The target is the DUF982 domain-containing protein from Rhizobium tubonense.

Target sequence: MERDRRIFRPVRILVAGKYKTVHTVMGAGKLLLNQWPREDGPARHKAQMTVLDAFNEEKSPEEVRQALLIAAAEANLDHSN

Starting nanobody, numbered sequentially along the chain: QVQLQESGGGLVQAGGSLRLSCAASGNIKSLIAMGWYRQAPGKEREFVAGIWEGTALYADSVKGRFTISRDNAKNTVYLQMNSLKPEDTAVYYCAAFDEILDRQYWGQGTQVTVSS

Predicted structure:
Amino acid sequence: MERDRRIFRPVRILVAGKYKTVHTVMGAGKLLLNQWPREDGPARHKAQMTVLDAFNEEKSPEEVRQALLIAAAEANLDHSN
Amino acid sequence: QVQLQESGGGLVQAGGSLRLSCAASGNIKSLIAMGWYRQAPGKEREFVAGIWEGTALYADSVKGRFTISRDNAKNTVYLQMNSLKPEDTAVYYCAAFDEILDRQYWGQGTQVTVSS
Repeated sequence: MERDRRIFRPVRILVAGKYKTVHTVMGAGKLLLNQWPREDGPARHKAQMTVLDAFNEEKSPEEVRQALLIAAAEANLDHSN
Repeated sequence: QVQLQESGGGLVQAGGSLRLSCAASGNIKSLIAMGWYRQAPGKEREFVAGIWEGTALYADSVKGRFTISRDNAKNTVYLQMNSLKPEDTAVYYCAAFDEILDRQYWGQGTQVTVSS
């Protein structure tokens, strides 16, 4: 049974030619880790740290959402707010 | 229920090194992330380093001096702290997140004191 997830208002991000809908901290983290087109961006790094903080209840899911949007902008990925 | 046990803290001179360990035990399903936070007196707790699915992440203040590693077979995370400064003085807390249980866990903390 899937456990409760840390949820935020959905974001659509164009990655590898397909829109991905992201609405959880775990989903954001997996996208930043596995499918991200820019390896060494400072905003990507900060978003990854924000995901870890959210797992440890040091930051909110909304802070992850905002960090993800900044990382997407850094990587020149189309995204919806 | 998962328990985290830190060890390896202590008193060390500036420029020295320490190695912290944190062993997880109990009802572990999938510790996808493990890491270290620290809190100095009168300060907010801050992220130090973390490992998430093999990717290591570091706060800017420790990058290049600290190295995090993990032994998955032992569910143990390590923090090698080199070139220690008095500013690194804090209680260091281990943190872990189990993705299957959707639960986060904290250790009780270990004191690191760096003398000038």

All structures and changes in binding described here are computer predictions, not measurements.

## Variant 1: D102R

The starting design is our first reference. Its CDR3 residue Asp102 forms a salt bridge with target Arg6 but also lies near the like-charged target Asp4. When introduced into this binder, D102R is predicted to impair binding.

Arg102 pairs with Asp4 and makes a backbone hydrogen bond to Arg6. The original salt bridge may be worth more than its replacement, so Asp102 stays.

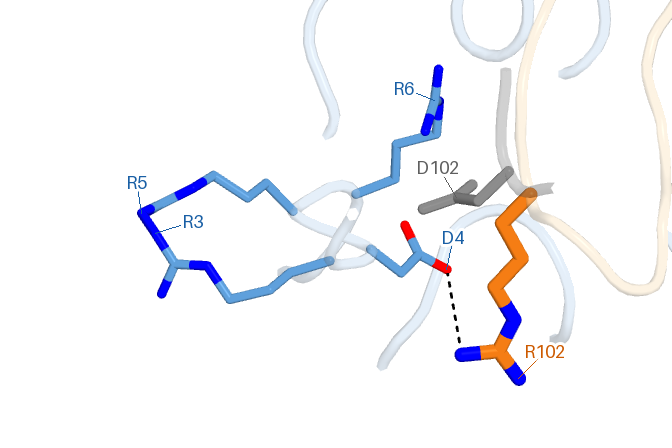
D102R beside target Asp4 and Arg6, with the old side chain gray, the new one orange and target residues blue. Throughout, dashed lines are the polar contacts of just the one model drawn; the text follows the consensus of the predictions, so the two can differ.

## Variant 2: Q104N

Gln104, in CDR3, rests against target Glu57. Incorporating Q104N is expected to boost affinity.

Asn104 touches both Glu57 and target Asn56. One carbon shorter, it probably fits its amide more neatly where the target's helix gives way to a loop. This variant becomes the reference.

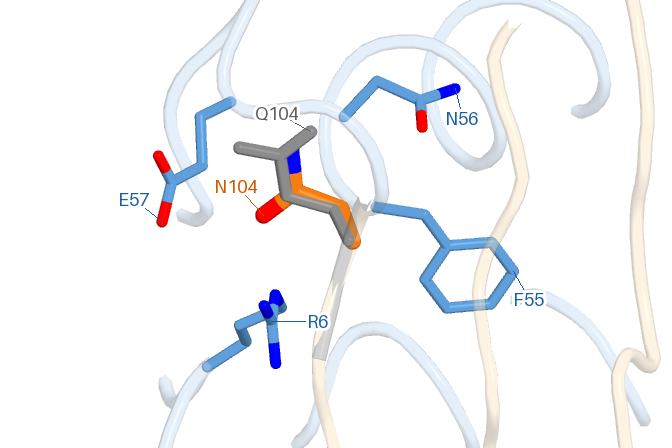
Q104N with target Phe55, Asn56 and Glu57.

## Variant 3: E53I

Glu53, in CDR2, leans on target Leu33. Grafting E53I onto the reference leaves its modelled grip about the same.

Ile53 also contacts Leu33, while binder Trp52 picks up target Met26 and Lys30. Glutamate's carbon stem may already supply the nonpolar contact needed here. Glu53 is retained.

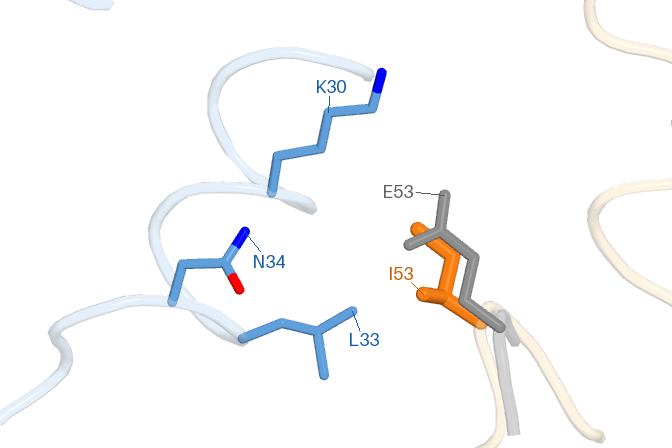
E53I with target Lys30, Leu33 and Asn34.

## Variant 4: W52T

Trp52, in CDR2, lies against target Gly29, Leu33, Val51, Leu52 and Phe55. With W52T, predicted target engagement falls far below the reference.

The variant cannot be placed on the target reliably, so there are no new contacts to interpret. Threonine is probably too small to cover this hydrophobic patch.

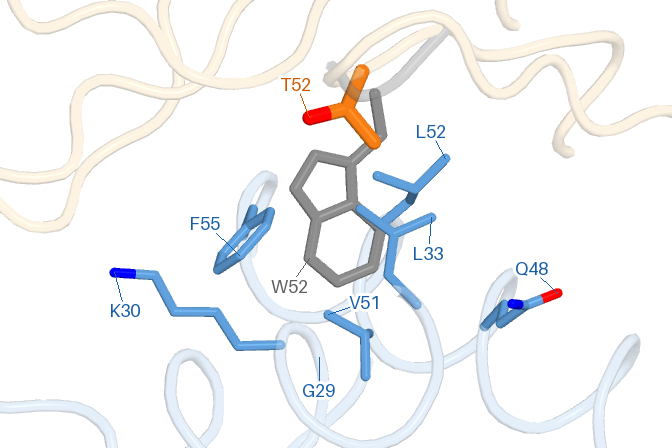
W52T laid onto the earlier design's pose, with target Gly29, Leu33, Leu52 and Phe55.

## Variant 5: I32V

Ile32, in CDR1, contacts target Met26. Introducing I32V has little effect on predicted binding.

Valine, a carbon shorter, only grazes Met26, which suggests that this contact contributes little. The reference keeps Ile32.

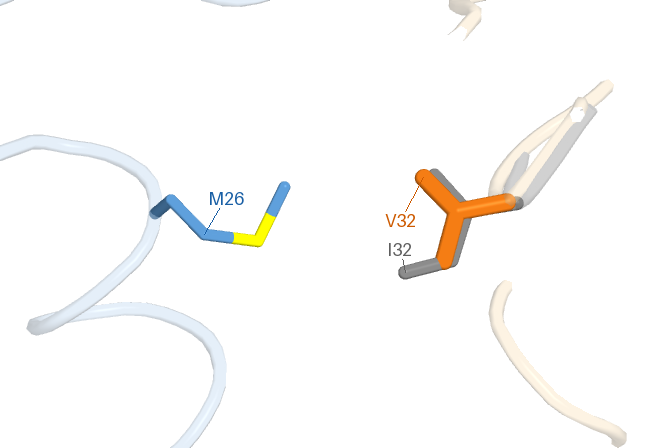
I32V with target Met26.

## Variant 6: F97I

Phe97, in CDR3, sits against target Arg6 and Phe55. Incorporating F97I is expected to reduce affinity sharply.

Ile97 keeps Phe55 and reaches target Leu52, but leaves Arg6. Binder Asn104 trades target Glu57 for Arg6 and Phe55, and binder Trp106 loses target Glu58. A flat aromatic ring can lie against both arginine and another ring, which a branched side chain probably cannot imitate.

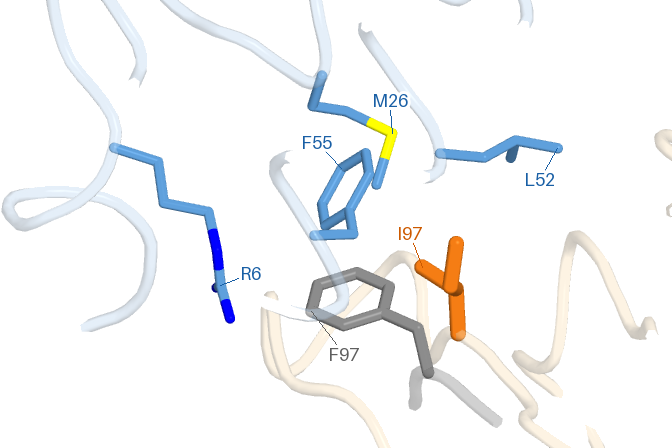
F97I with target Arg6, Leu52 and Phe55.

## Variant 7: A96V

Ala96, in CDR3, only brushes target Asn56. Grafting on A96V leaves the computed grip essentially unchanged.

Valine is just as marginal a contact, although binder Tyr37 now nestles against target Asp53. A little extra bulk seems tolerated without benefit, and Ala96 stays.

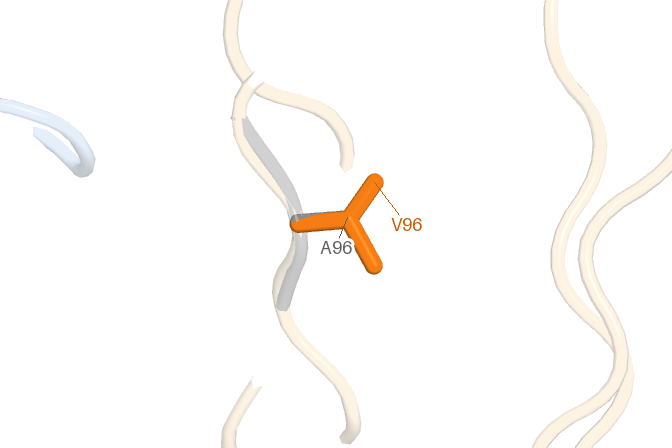
A96V, with no target residue close enough to draw.

## Variant 8: L57N

Leu57, in CDR2, contacts Gln48 and Leu52 on a target helix. For L57N, modelled engagement is weaker than the reference.

Asn57 keeps Leu52 and exchanges Gln48 for target Met49. This puts a polar amide against nonpolar side chains, probably giving up water without gaining a hydrogen bond. Leu57 is kept.

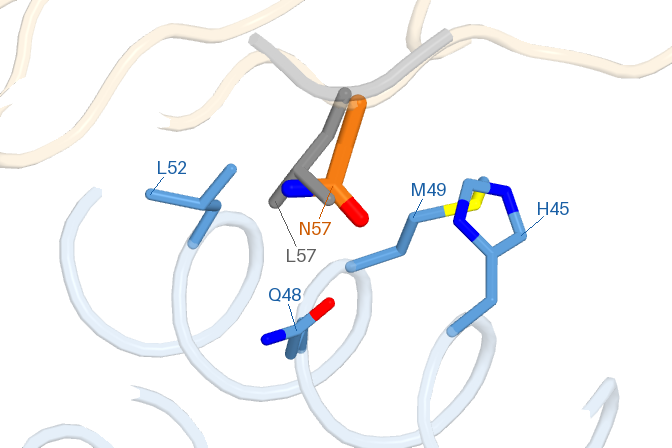
L57N with target Gln48, Met49 and Leu52.

## Variant 9: F97L

F97L replaces the CDR3 ring that lies against target Arg6 and Phe55 with leucine. In this binder, it is predicted to impair binding severely.

Leu97 holds only Phe55. Binder Asn104 loses target Asn56 and Glu57, and binder Trp106 loses Glu58. As with isoleucine, hydrophobicity alone seems insufficient: the ring may also keep the neighboring contacts in place.

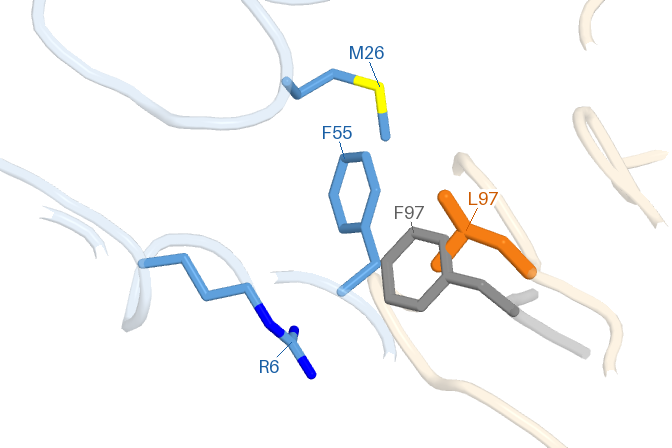
F97L with target Arg6, Met26 and Phe55.

## Variant 10: W52F

W52F puts a smaller aromatic side chain in CDR2, where Trp52 meets target Gly29, Leu33, Val51, Leu52 and Phe55. Incorporating it is expected to raise affinity.

Phe52 gives up Val51 and gains target Met26. Binder Tyr37 adds a hydrogen bond to the backbone of target Leu52, and binder Glu53 adds one to target Asn34. The smaller ring may cover the patch with less crowding. This variant, carrying Q104N and W52F, becomes the reference.

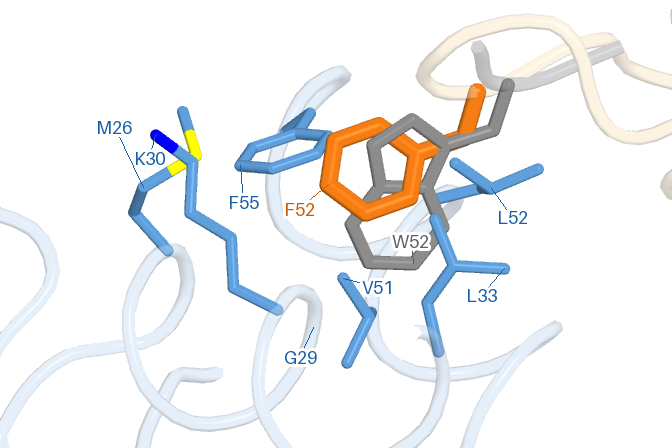
W52F with target Met26, Gly29, Leu33, Leu52 and Phe55.

## Variant 11: N104G

Asn104, in CDR3, touches target Asn56 and Glu57. Grafting on N104G leaves the predicted grip much as it was.

Gly104 only skims target Arg6, Phe55 and Asn56, but binder Tyr105 gains a backbone hydrogen bond to Asn56. That may offset the missing side chain, or smallness may matter more here than the amide. Asn104 remains.

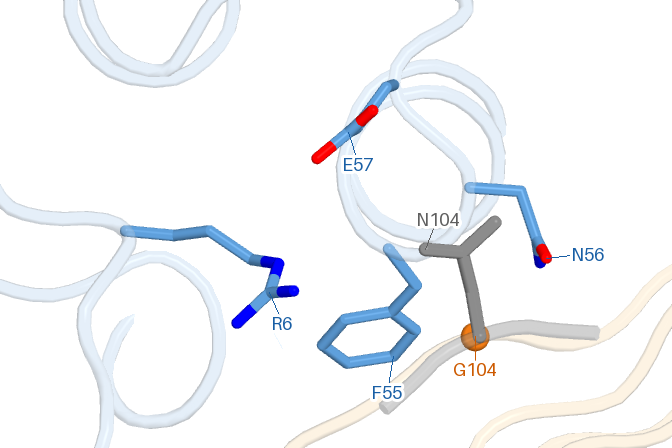
N104G with target Arg6, Phe55, Asn56 and Glu57.

## Variant 12: F52S

Phe52, in CDR2, covers target Met26, Gly29, Leu33, Leu52 and Phe55. With F52S, computed engagement is far poorer than the reference.

No dependable bound arrangement emerges. As with threonine, a small polar side chain likely leaves the hydrophobic patch unfilled.

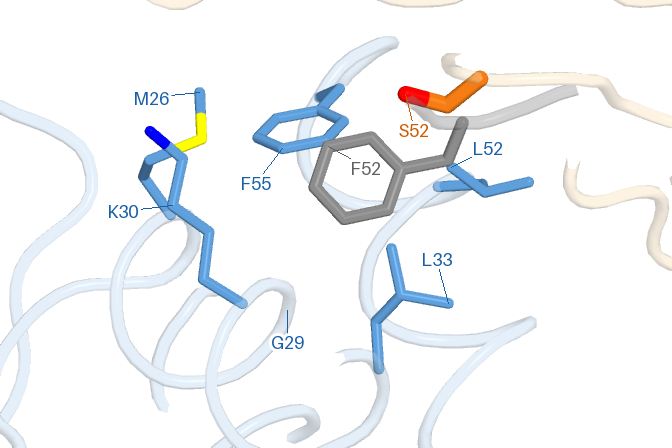
F52S laid onto the earlier design's pose, with target Met26, Leu33, Leu52 and Phe55.

## Variant 13: N104L

N104L swaps the CDR3 amide next to target Asn56 and Glu57 for a nonpolar group. When introduced, it is predicted to weaken binding greatly.

Leu104 touches the same residues, but the hydrogen bonds from binder Tyr37 to target Leu52 and binder Glu53 to target Asn34 disappear. Since glycine is tolerated, the trouble is probably nonpolar bulk against a polar surface, rather than loss of the amide.

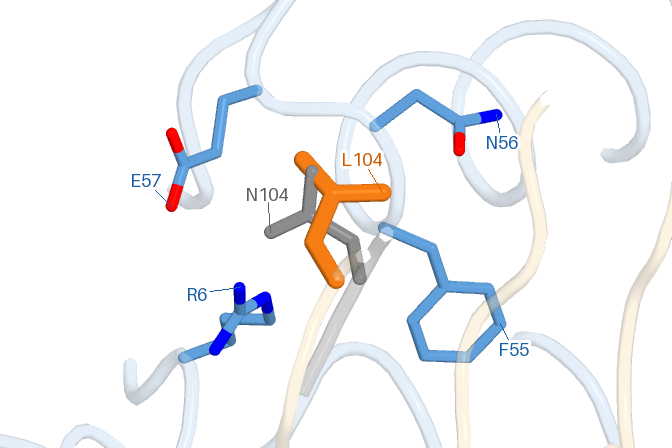
N104L with target Asn56 and Glu57.

## Variant 14: F52M

F52M puts a flexible chain in place of the CDR2 ring on target Met26, Gly29, Leu33, Leu52 and Phe55. Incorporating it is not expected to alter affinity appreciably.

Met52 keeps all of these but Met26. The hydrogen bonds that arrived with Phe52 vanish, so they may not explain its advantage over tryptophan. This position appears to need hydrophobic bulk, aromatic or not. Phe52 stays.

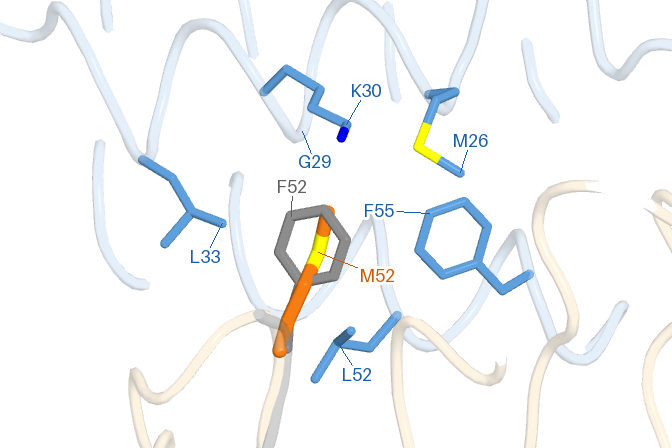
F52M with target Met26, Gly29, Leu33, Leu52 and Phe55.

## Variant 15: F97S

In the current reference, CDR3's Phe97 contacts target Met26 as well as Arg6 and Phe55. Grafting on F97S loosens the modelled grip drastically.

Ser97 reaches only Phe55. Binder Ile32 also comes to touch Phe55, but this apparently cannot replace the ring's broad surface.

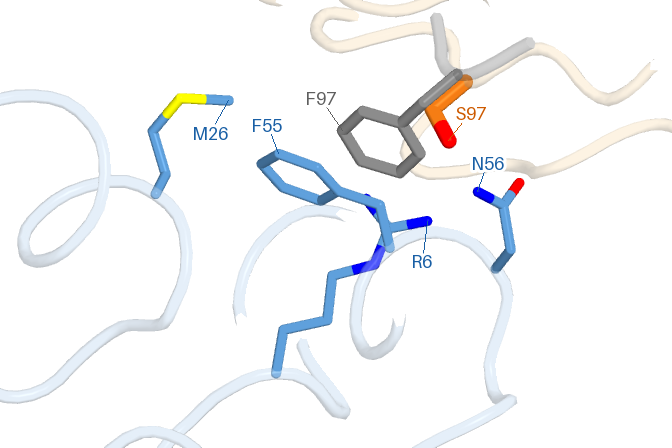
F97S with target Arg6, Met26 and Phe55.

## Variant 16: A96H

A96H enlarges the CDR3 alanine that lightly touches target Asn56. Predicted engagement is reduced relative to the reference.

His96 still makes only glancing contact, while binder Tyr37 and Glu53 lose their hydrogen bonds to target Leu52 and Asn34. Direct contacts explain little here. Histidine may crowd the binder's own structure where valine does not.

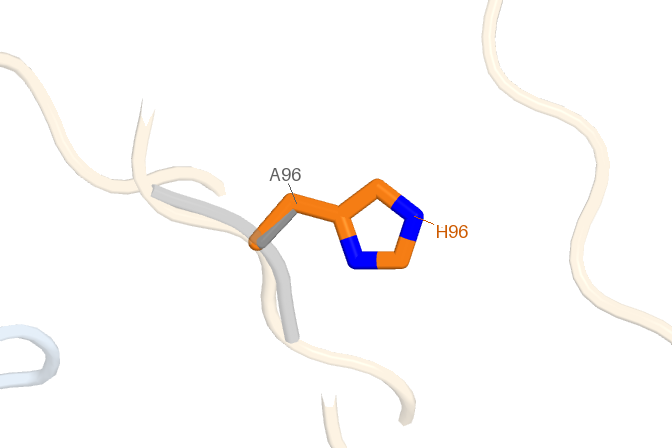
A96H, with no target residue near enough to show.

## Variant 17: F97N

F97N places an amide in CDR3 where the ring meets target Arg6, Met26 and Phe55. Introducing it is predicted to impair binding severely.

Asn97 retains only Phe55. Every replacement tried here, polar or nonpolar, loses contact with Arg6, which supports a specific role for the aromatic ring.

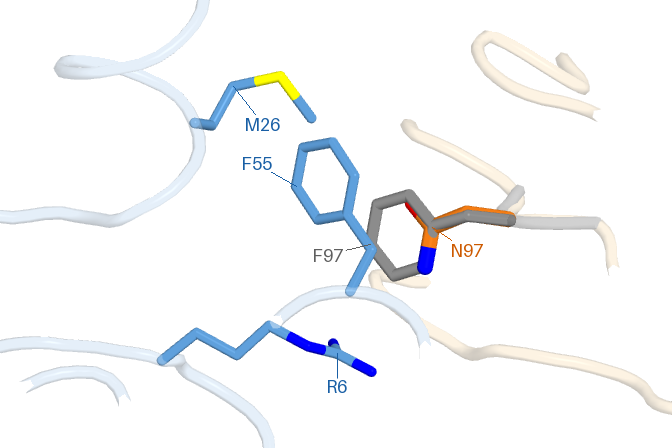
F97N with target Arg6, Met26 and Phe55.

## Variant 18: Y58I

Tyr58, in CDR2, makes a backbone hydrogen bond to target His45. Incorporating Y58I is expected to leave affinity about the same.

Ile58 keeps that bond, as one might anticipate for an interaction that does not use the binder's side chain. Tyr58 is retained.

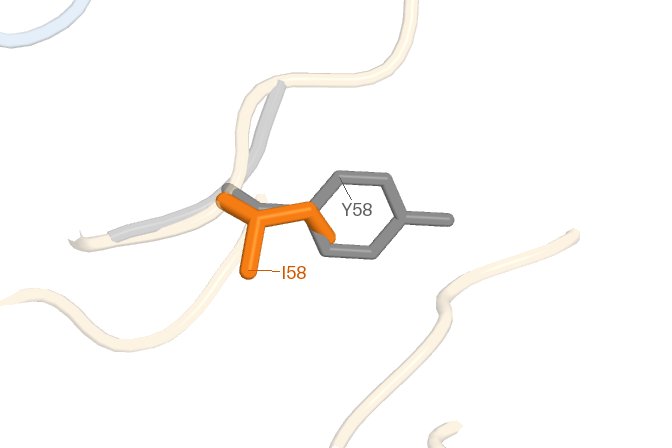
Y58I, with no target residue within drawing range.

## What the predictions favor

The best design carries Q104N and W52F, and is predicted to bind far better than the starting nanobody, with a confidently modelled interface.

Final sequence: QVQLQESGGGLVQAGGSLRLSCAASGNIKSLIAMGWYRQAPGKEREFVAGIFEGTALYADSVKGRFTISRDNAKNTVYLQMNSLKPEDTAVYYCAAFDEILDRNYWGQGTQVTVSS

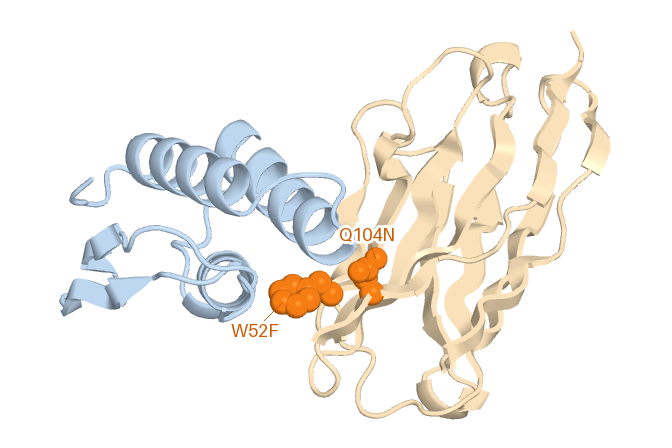
The final complex, with the target pale blue, the binder pale orange and the changed side chains as orange spheres.

The predictions favor a binder anchored at positions 52 and 97. Position 52 needs a sizeable hydrophobic side chain against target Gly29, Leu33, Leu52 and Phe55, with phenylalanine or methionine preferred to tryptophan. Position 97 favors phenylalanine, spanning target Arg6, Met26 and Phe55.

Around these anchors, the binder does better with leucine at 57 beside target Leu52, aspartate at 102 facing target Arg6, and asparagine or glycine at 104 near target Asn56. Binder positions 32, 53 and 58 tolerate the substitutions tried. The binder's framework also takes part, though it was never varied: Tyr37 hydrogen bonds to target Asp53 and Asn56, Phe47 covers Met49 and Leu52, and Arg45 and Trp106 meet Glu58.

Above all, the predictions argue against small polar residues at 52, losing the ring at 97, and leucine at 104. Asparagine at 57, histidine at 96 and charge reversal at 102 carry smaller but clear predicted costs.